Biochemist: Our target is an OmpA-like domain-containing protein from Rhodospirillales. The site mixes arginines with leucines and an exposed strand edge, so how does a nanobody cover the greasy parts while coping with all that positive charge?

The target sequence is MRVPFEPNQSALPTASTAGLDALIARLRKDDSLRVQLLAYADGDEDNANKARRLSLSRALAVRAYLIDKQIQSTRMDVRALGNRTKESPKDRVDVVLVSR

The starting nanobody is QVQLQESGGGLVQPGGSLRLSCTASESNVELIEMGWYRQISGKERELVARIGFFNGRTDYSDSVKGRFTITRDNTKNTVYLQMNSLKRGDTAVYYCNAMYLRSYYLRGIWGQGTQVTVSS

Predicted starting complex, target first:
């Protein structure tokens, strides 16, 4: 699933919590599943470090929601990819379920 | 590689205080967050306190709010946990945790653990 963010913001959008809760339910039912958090932020080459730090803040917001819902951090792979995306929206976190 | 040096545990009476410290010994990584978790005998490891290195945001478990305070020294990659008004239920092994970026990847590391015993 894809979590869109407002430009220059890292607050977890409330519109995404229903989709995250469904994904959390799948993680609870199947211990072999892990989750990847692939975070991005819009930015040009001159602001690559700012984009990386903003993408990290977004990833941590999603991660914190999952931890609050009792998903173990050892089941998560978090990447702060900054502006390294060609897909839209650029301001996003992709939440991907993967098998062990 | 990142390594954690923990100190400050021990034996203390109820109502007493202890201060834990934890230092991350790697200069070539970006520290994101540090904190403490504890393991009470027979239970799973639980969050006690954490602090973000970017934004200074702190997070405490409900059981320690108002009694414990986490602070940091960015110049030394060190965090401190001031534990006041200690109760017998605070007896546990306390583990330092650090989260850091290596390239794009968020990584975590645990300390060896420090025993805190609250007993009269």

Structural biologist: That is the chemical problem. Every structure and every effect on binding here is a model's prediction, not a measurement. Numbering runs sequentially along each chain, with no antibody scheme.

At the start, the binder's CDR1 and CDR2 face a target helix bearing Arg52, Arg53 and Leu56, with Leu60 and Arg63 farther along. CDR3 follows the target's strand, making backbone hydrogen bonds to Val78 and Ala80. Each mutant is compared with the incumbent, the best design so far.

Biochemist: Begin with E30R+L101W+S103T+L106P. The binder's Glu30 pairs with target Arg52 and Arg53, Leu101 rests on target Leu56, Ser103 grazes target Arg52, and Leu106 lies against target Val78, bonded to its backbone.

Structural biologist: Predicted affinity is about the same, so the incumbent stays, but the nanobody docks differently. Arg30 pairs with target Asp68, Trp101 meets target Tyr65 and Asp68, Pro106 touches target Ala64 and Tyr65, and Thr103 has no steady partner. Charge reversal and proline's missing backbone NH may disfavor the original arrangement.

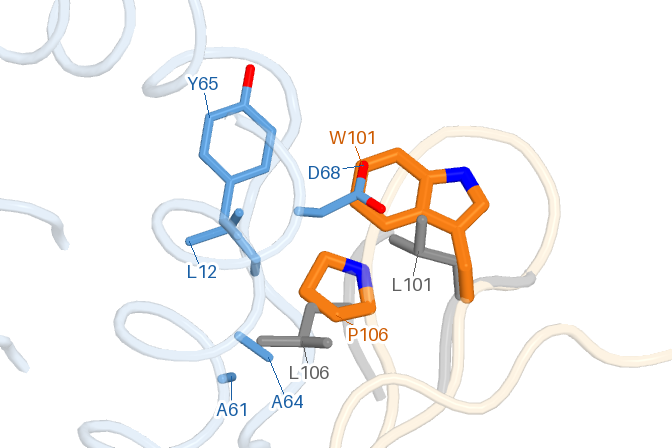
L106P and L101W near target Ala64, Tyr65 and Asp68, with the old binder laid onto the new pose, old side chains gray, new ones orange and target residues blue. Dashes in these pictures mark polar contacts in a single prediction; the text goes by what most predictions agree on, which may be fewer bonds.

Biochemist: What about S103Q+Y104R+L106R? In CDR3, Tyr104 bonds to target Ala80's backbone and to Arg84, touching both and Leu81. Ser103 skims target Arg52, and Leu106 holds target Val78.

Structural biologist: Predicted affinity decreases sharply, and no reliable binding arrangement emerges. Adding arginines to face an arginine-rich surface, while giving up hydrophobic contact, is a plausible cause.

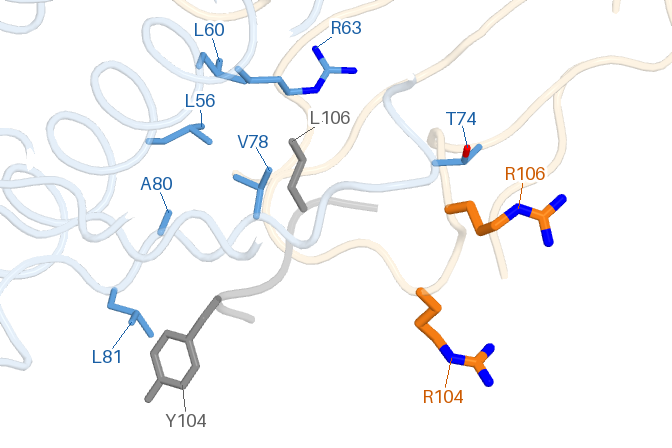
Y104R and L106R laid onto the earlier pose, near target Val78, Ala80 and Leu81.

Biochemist: And Y104F alone, removing the hydroxyl from the ring beside target Leu81 and Arg84?

Structural biologist: Predicted affinity is essentially unchanged, and Tyr104 stays. Phe104 keeps the backbone bond to target Ala80 and still touches Leu81 and Arg84. The hydrogen bond to Arg84 disappears, so it apparently contributes little.

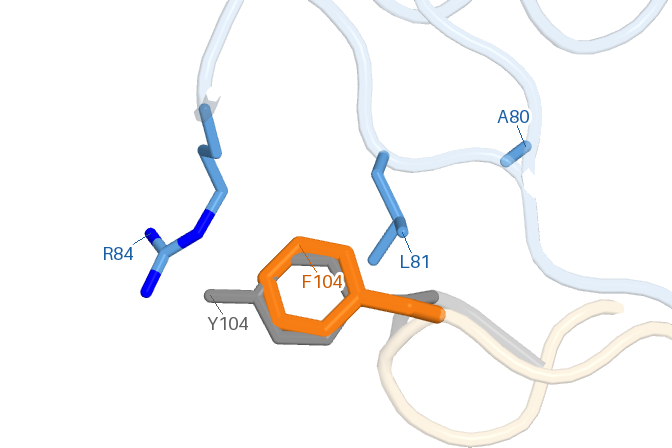
Y104F beside target Ala80, Leu81 and Arg84.

Biochemist: M99D changes a CDR3 methionine that only brushes target Arg63.

Structural biologist: Predicted affinity decreases, and the model cannot place the binder with confidence. That faint contact doesn't explain it. Perhaps the position is sheltered enough that a carboxylate pays heavily for shedding water.

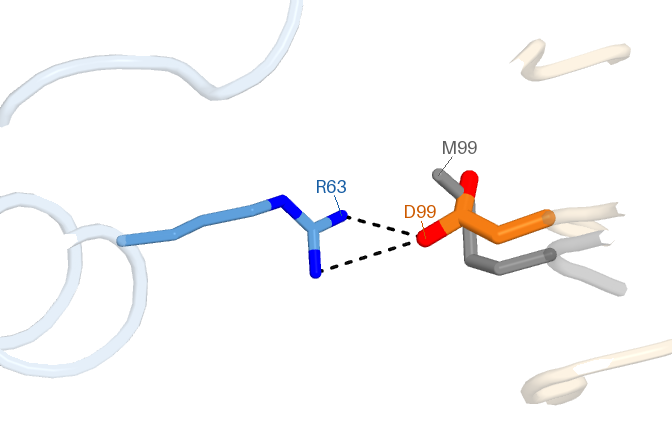
M99D with target Arg63.

Biochemist: Next is I32L+S103R+Y104W+Y105W. CDR1's Ile32 touches target Leu56 and Ser103 is near target Arg52. Tyr104 covers target Ala80, Leu81 and Arg84, and Tyr105 leans on target Arg79.

Structural biologist: There is a large decrease in predicted affinity, with no dependable docking. Adjacent tryptophans might crowd the strand, and Arg103 might repel target Arg52, but the effects can't be separated.

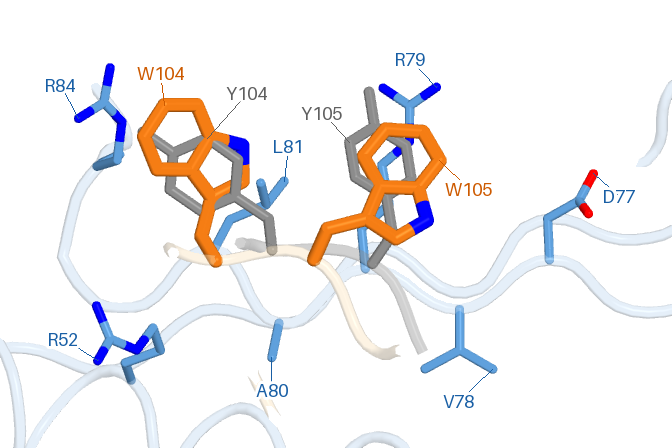
Y104W and Y105W along target Arg79, Ala80, Leu81 and Arg84.

Biochemist: How does E30T+M99L+L101K+L106I fare? Glu30 pairs with target Arg52 and Arg53, Met99 grazes target Arg63, and the leucines meet target Leu56 and Val78, respectively.

Structural biologist: Predicted affinity decreases steeply, leaving the complex unresolved. Losing the acid while putting lysine against a hydrophobic patch flanked by arginines probably outweighs the conservative swaps.

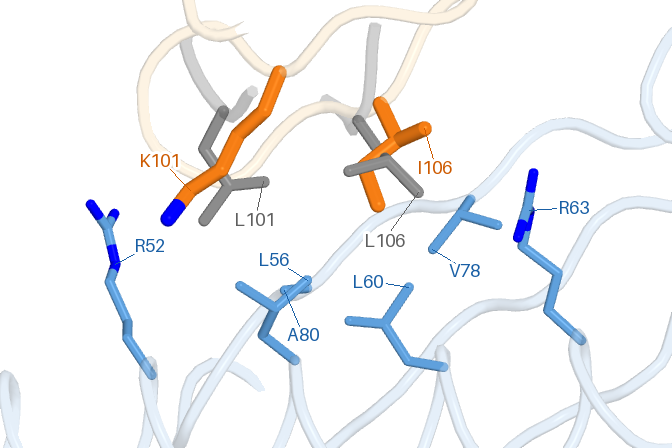
L106I and L101K near target Arg52, Leu56 and Val78.

Biochemist: Consider F54H+L101R+Y105F. CDR2's Phe54 lies against target Arg53, Leu101 against target Leu56, and Tyr105 against target Arg79.

Structural biologist: No convincing complex forms, and predicted affinity decreases greatly. Again a positive charge replaces the leucine at 101, which makes it a suspect, though it is never tested alone.

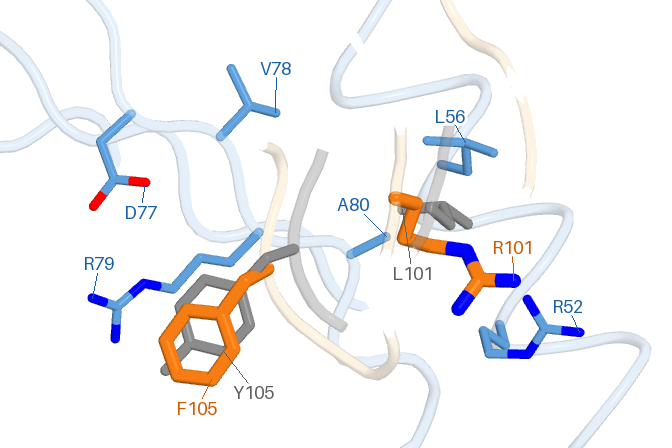
Y105F and L101R near target Leu56 and Arg79.

Biochemist: E30S+F54E+L101E+Y105I moves the acids around. It replaces Glu30, partner of target Arg52 and Arg53, and the side chains touching target Arg53, Leu56 and Arg79.

Structural biologist: Predicted affinity decreases sharply here too, with no trustworthy placement. Extra negative charge is evidently not enough. The helix probably needs nonpolar cover around target Leu56, which glutamate supplies poorly.

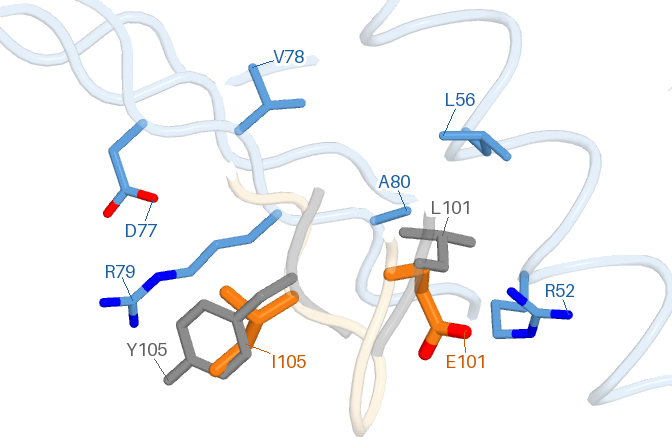
Y105I and L101E near target Leu56 and Arg79.

Biochemist: What of G108E? This CDR3 glycine has no lasting contact with the target.

Structural biologist: Predicted affinity increases, and this mutant becomes the incumbent. Glu108 forms a salt bridge with target Arg63 and a hydrogen bond with target Ser73. It likely helps because it adds complementary partners without sacrificing an existing contact.

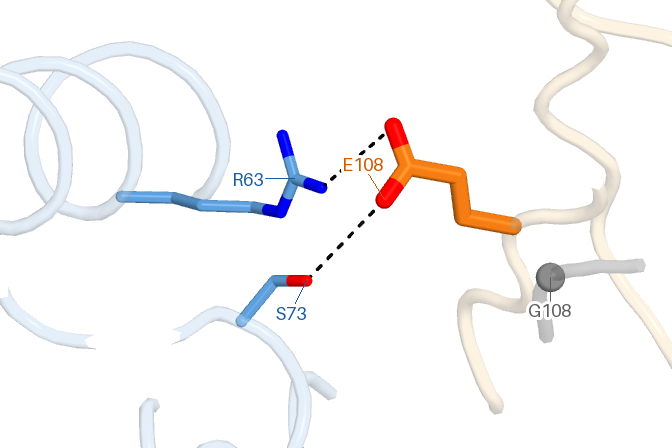
G108E with target Arg63 and Ser73.

Biochemist: On that background comes I32V+G52N+M99L+Y105R. Ile32 touches target Leu56, the binder's Gly52 has no steady contact, Met99 now lies against target Leu60, and Tyr105 against target Arg79.

Structural biologist: Predicted affinity increases again, and all four mutations carry forward. Val32 keeps target Leu56, Leu99 rests against target Arg63, and Asn52 finds no regular partner. Arg105 makes a salt bridge with target Asp77, while lying against the like-charged Arg79. That bridge could help, but no single mutation can take the credit.

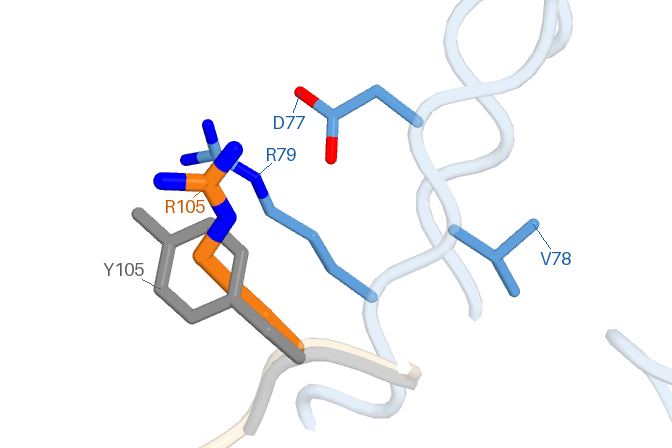
Y105R beside target Asp77, Val78 and Arg79.

Biochemist: Then L99E, where the binder's leucine lies against target Arg63?

Structural biologist: Predicted affinity decreases. Glu99 does pair with target Arg63, but the binder's Glu108 loses its links to Arg63 and Ser73. The acids appear to compete for the same arginine. With the aspartate result, this argues against negative charge at 99.

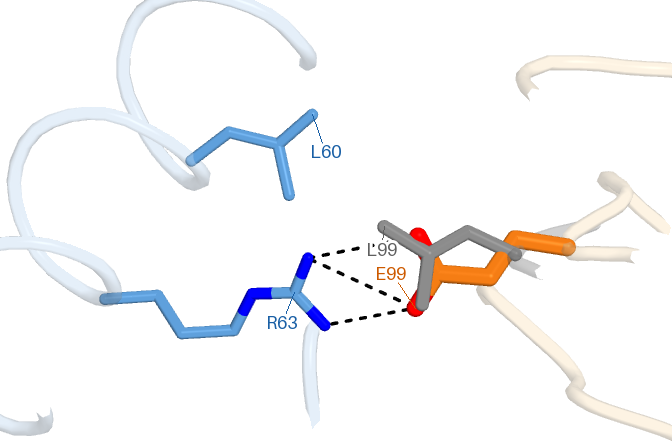
L99E near target Leu60 and Arg63.

Biochemist: Take L99R+Y104F+L106F+E108Y. Leu99 and Leu106 touch target Arg63, and Leu106 also holds target Val78. Tyr104 spans target Arg52, Ala80, Leu81 and Arg84, and Glu108 engages target Arg63 and Ser73.

Structural biologist: The decrease in predicted affinity is large, and the docking is uncertain. Phe104 is tolerated alone in the starting design, so suspicion falls elsewhere: target Arg63 loses its acidic partner and would gain a positive neighbor.

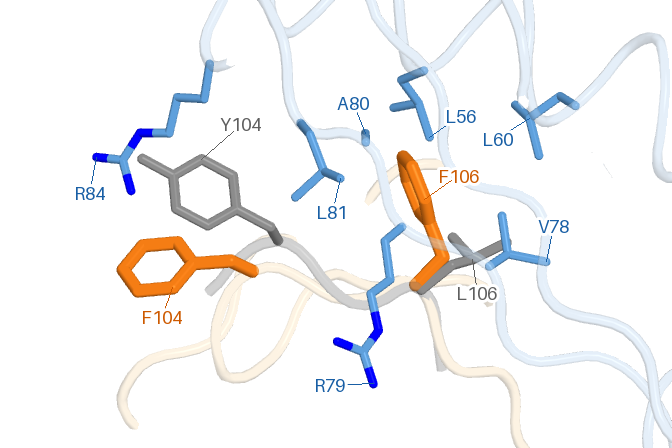
Y104F and L106F laid onto the earlier pose, near target Leu60, Val78, Leu81 and Arg84.

Biochemist: E30N+V32Y+F54R+Y104I touches every CDR. Glu30 pairs with target Arg52, Val32 meets target Leu56, Phe54 covers target Arg53 and Leu56, and Tyr104 sits among target Arg52, Ala80, Leu81 and Arg84.

Structural biologist: Predicted affinity decreases. Tyr32 reaches target Leu56 and Leu60, but Asn30 has no stable partner and Arg54 sits near target Arg53. Ile104 retains only target Leu81 and the Ala80 backbone bond. Poorer matching of the target's arginines probably outweighs the added packing.

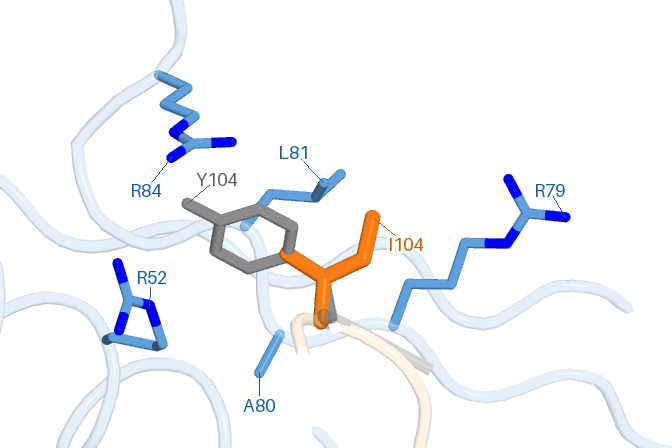
Y104I among target Arg52, Ala80, Leu81 and Arg84.

Biochemist: And E30Q+L99W+E108D? Glu30 pairs with target Arg52, Leu99 touches target Arg63, and Glu108 links to target Arg63 and Ser73.

Structural biologist: Predicted affinity decreases dramatically, and the model settles on no clear complex. Glutamine lacks the charge, tryptophan may be too bulky, and aspartate may fall short of glutamate's partners. Any of these could contribute.

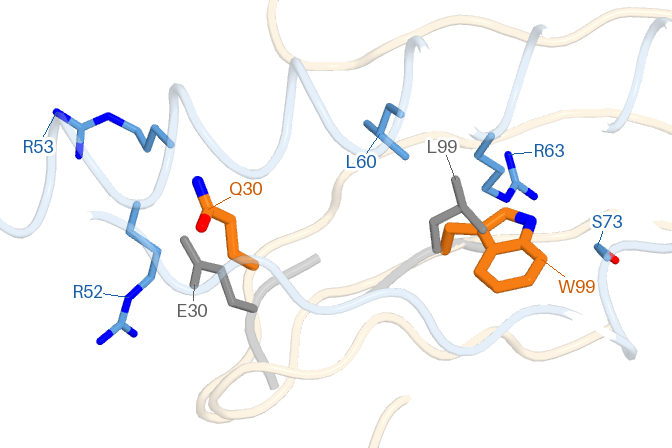
E30Q and L99W near target Arg52, Arg53, Leu60 and Arg63.

Biochemist: F54L replaces the ring lying over target Arg53 and Leu56.

Structural biologist: Predicted affinity holds roughly level, and Phe54 stays. Leu54 keeps target Leu56 but lets go of Arg53, suggesting that nonpolar contact matters more here than an aromatic ring.

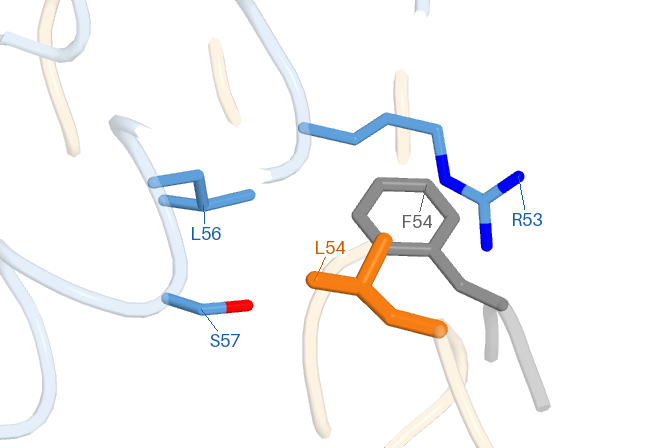
F54L near target Arg53, Leu56 and Ser57.

Biochemist: What does R105K do? The binder's arginine pairs with target Asp77 and lies against target Arg79.

Structural biologist: It leaves predicted affinity about where it is, so the incumbent stands. Lys105 remains near target Arg79 without the bridge to Asp77. That bridge therefore seems dispensable, which weakens it as an explanation for the earlier gain.

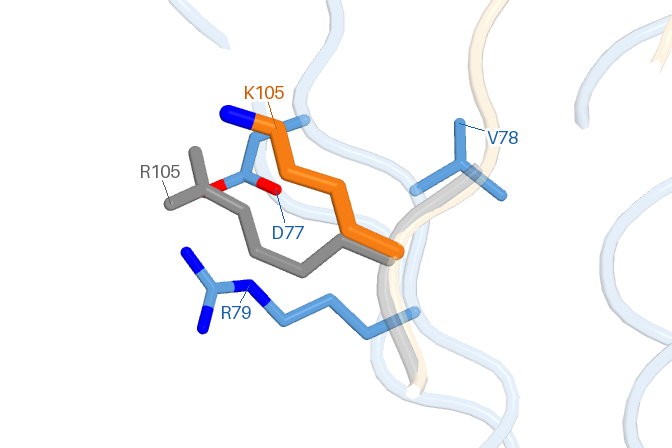
R105K beside target Asp77, Val78 and Arg79.

Biochemist: Now S103D+Y104D+R107G. Neither Ser103 nor Arg107 touches the target consistently, while Tyr104 contacts target Arg52, Ala80, Leu81 and Arg84, hydrogen-bonding to Ala80 and Arg84.

Structural biologist: Predicted affinity increases, giving a new incumbent. Asp104 forms salt bridges with target Arg79 and Arg84, keeping the Ala80 backbone bond and the Leu81 contact. Asp103 just grazes target Arg52, and Gly107 has no steady partner. The bridges are an attractive explanation, but all three mutations make the loop more negative, so they share the credit.

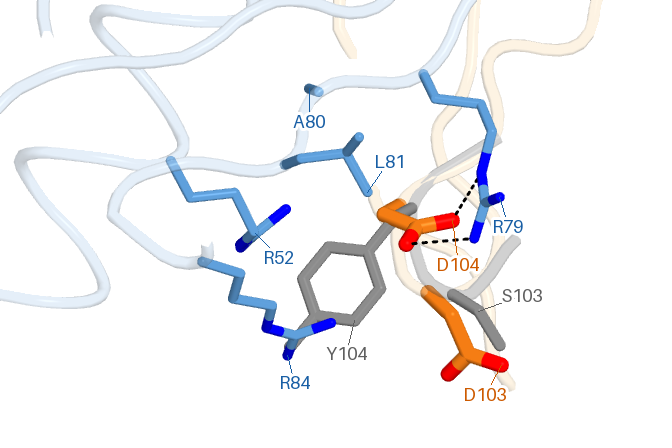
Y104D and S103D near target Arg52, Arg79, Ala80, Leu81 and Arg84.

Biochemist: Which design is best overall?

Structural biologist: That one, carrying I32V+G52N+M99L+S103D+Y104D+Y105R+R107G+G108E. Its predicted affinity is far above the start's, and its interface is modelled with confidence.

Its sequence is QVQLQESGGGLVQPGGSLRLSCTASESNVELVEMGWYRQISGKERELVARINFFNGRTDYSDSVKGRFTITRDNTKNTVYLQMNSLKRGDTAVYYCNALYLRDDRLGEIWGQGTQVTVSS

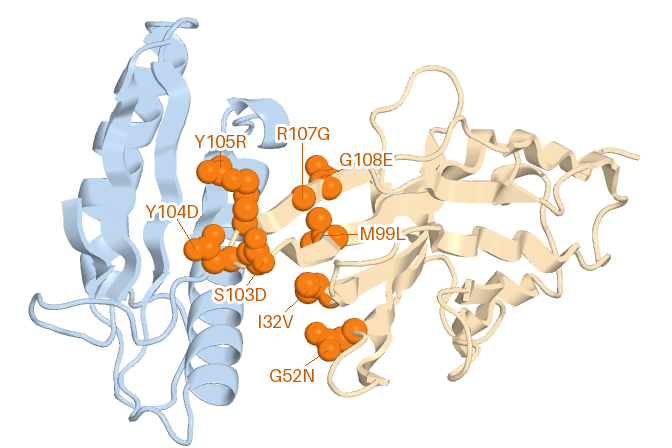
The whole final complex, with the target pale blue, the binder pale orange and side chains that differ from the start as orange spheres.

Biochemist: So what does this target want from a binder?

Structural biologist: The predictions favor well-placed acids around a hydrophobic center. The binder's Glu30 pairs with target Arg52 and Arg53, Asp104 with target Arg79 and Arg84, and Glu108 with target Arg63 and Ser73. Of these, only Glu108 shows its benefit in isolation.

Nonpolar side chains at binder positions 32, 54 and 101 cover target Leu56, while Leu106 meets target Leu60, Arg63 and Val78. The backbone at 104 and 106 bonds to the target's strand. Position 54 accepts leucine as well as phenylalanine, and 105 takes arginine or lysine.

The predictions disfavor an acid at 99. Less certainly, since the evidence comes from combined mutations, they disfavor charge at 54, 101 or 106, arginine at 99, 103 or 104, and removing the glutamates at 30 or 108. An acid seems most useful where it reaches an unpaired arginine while leaving the hydrophobic center covered.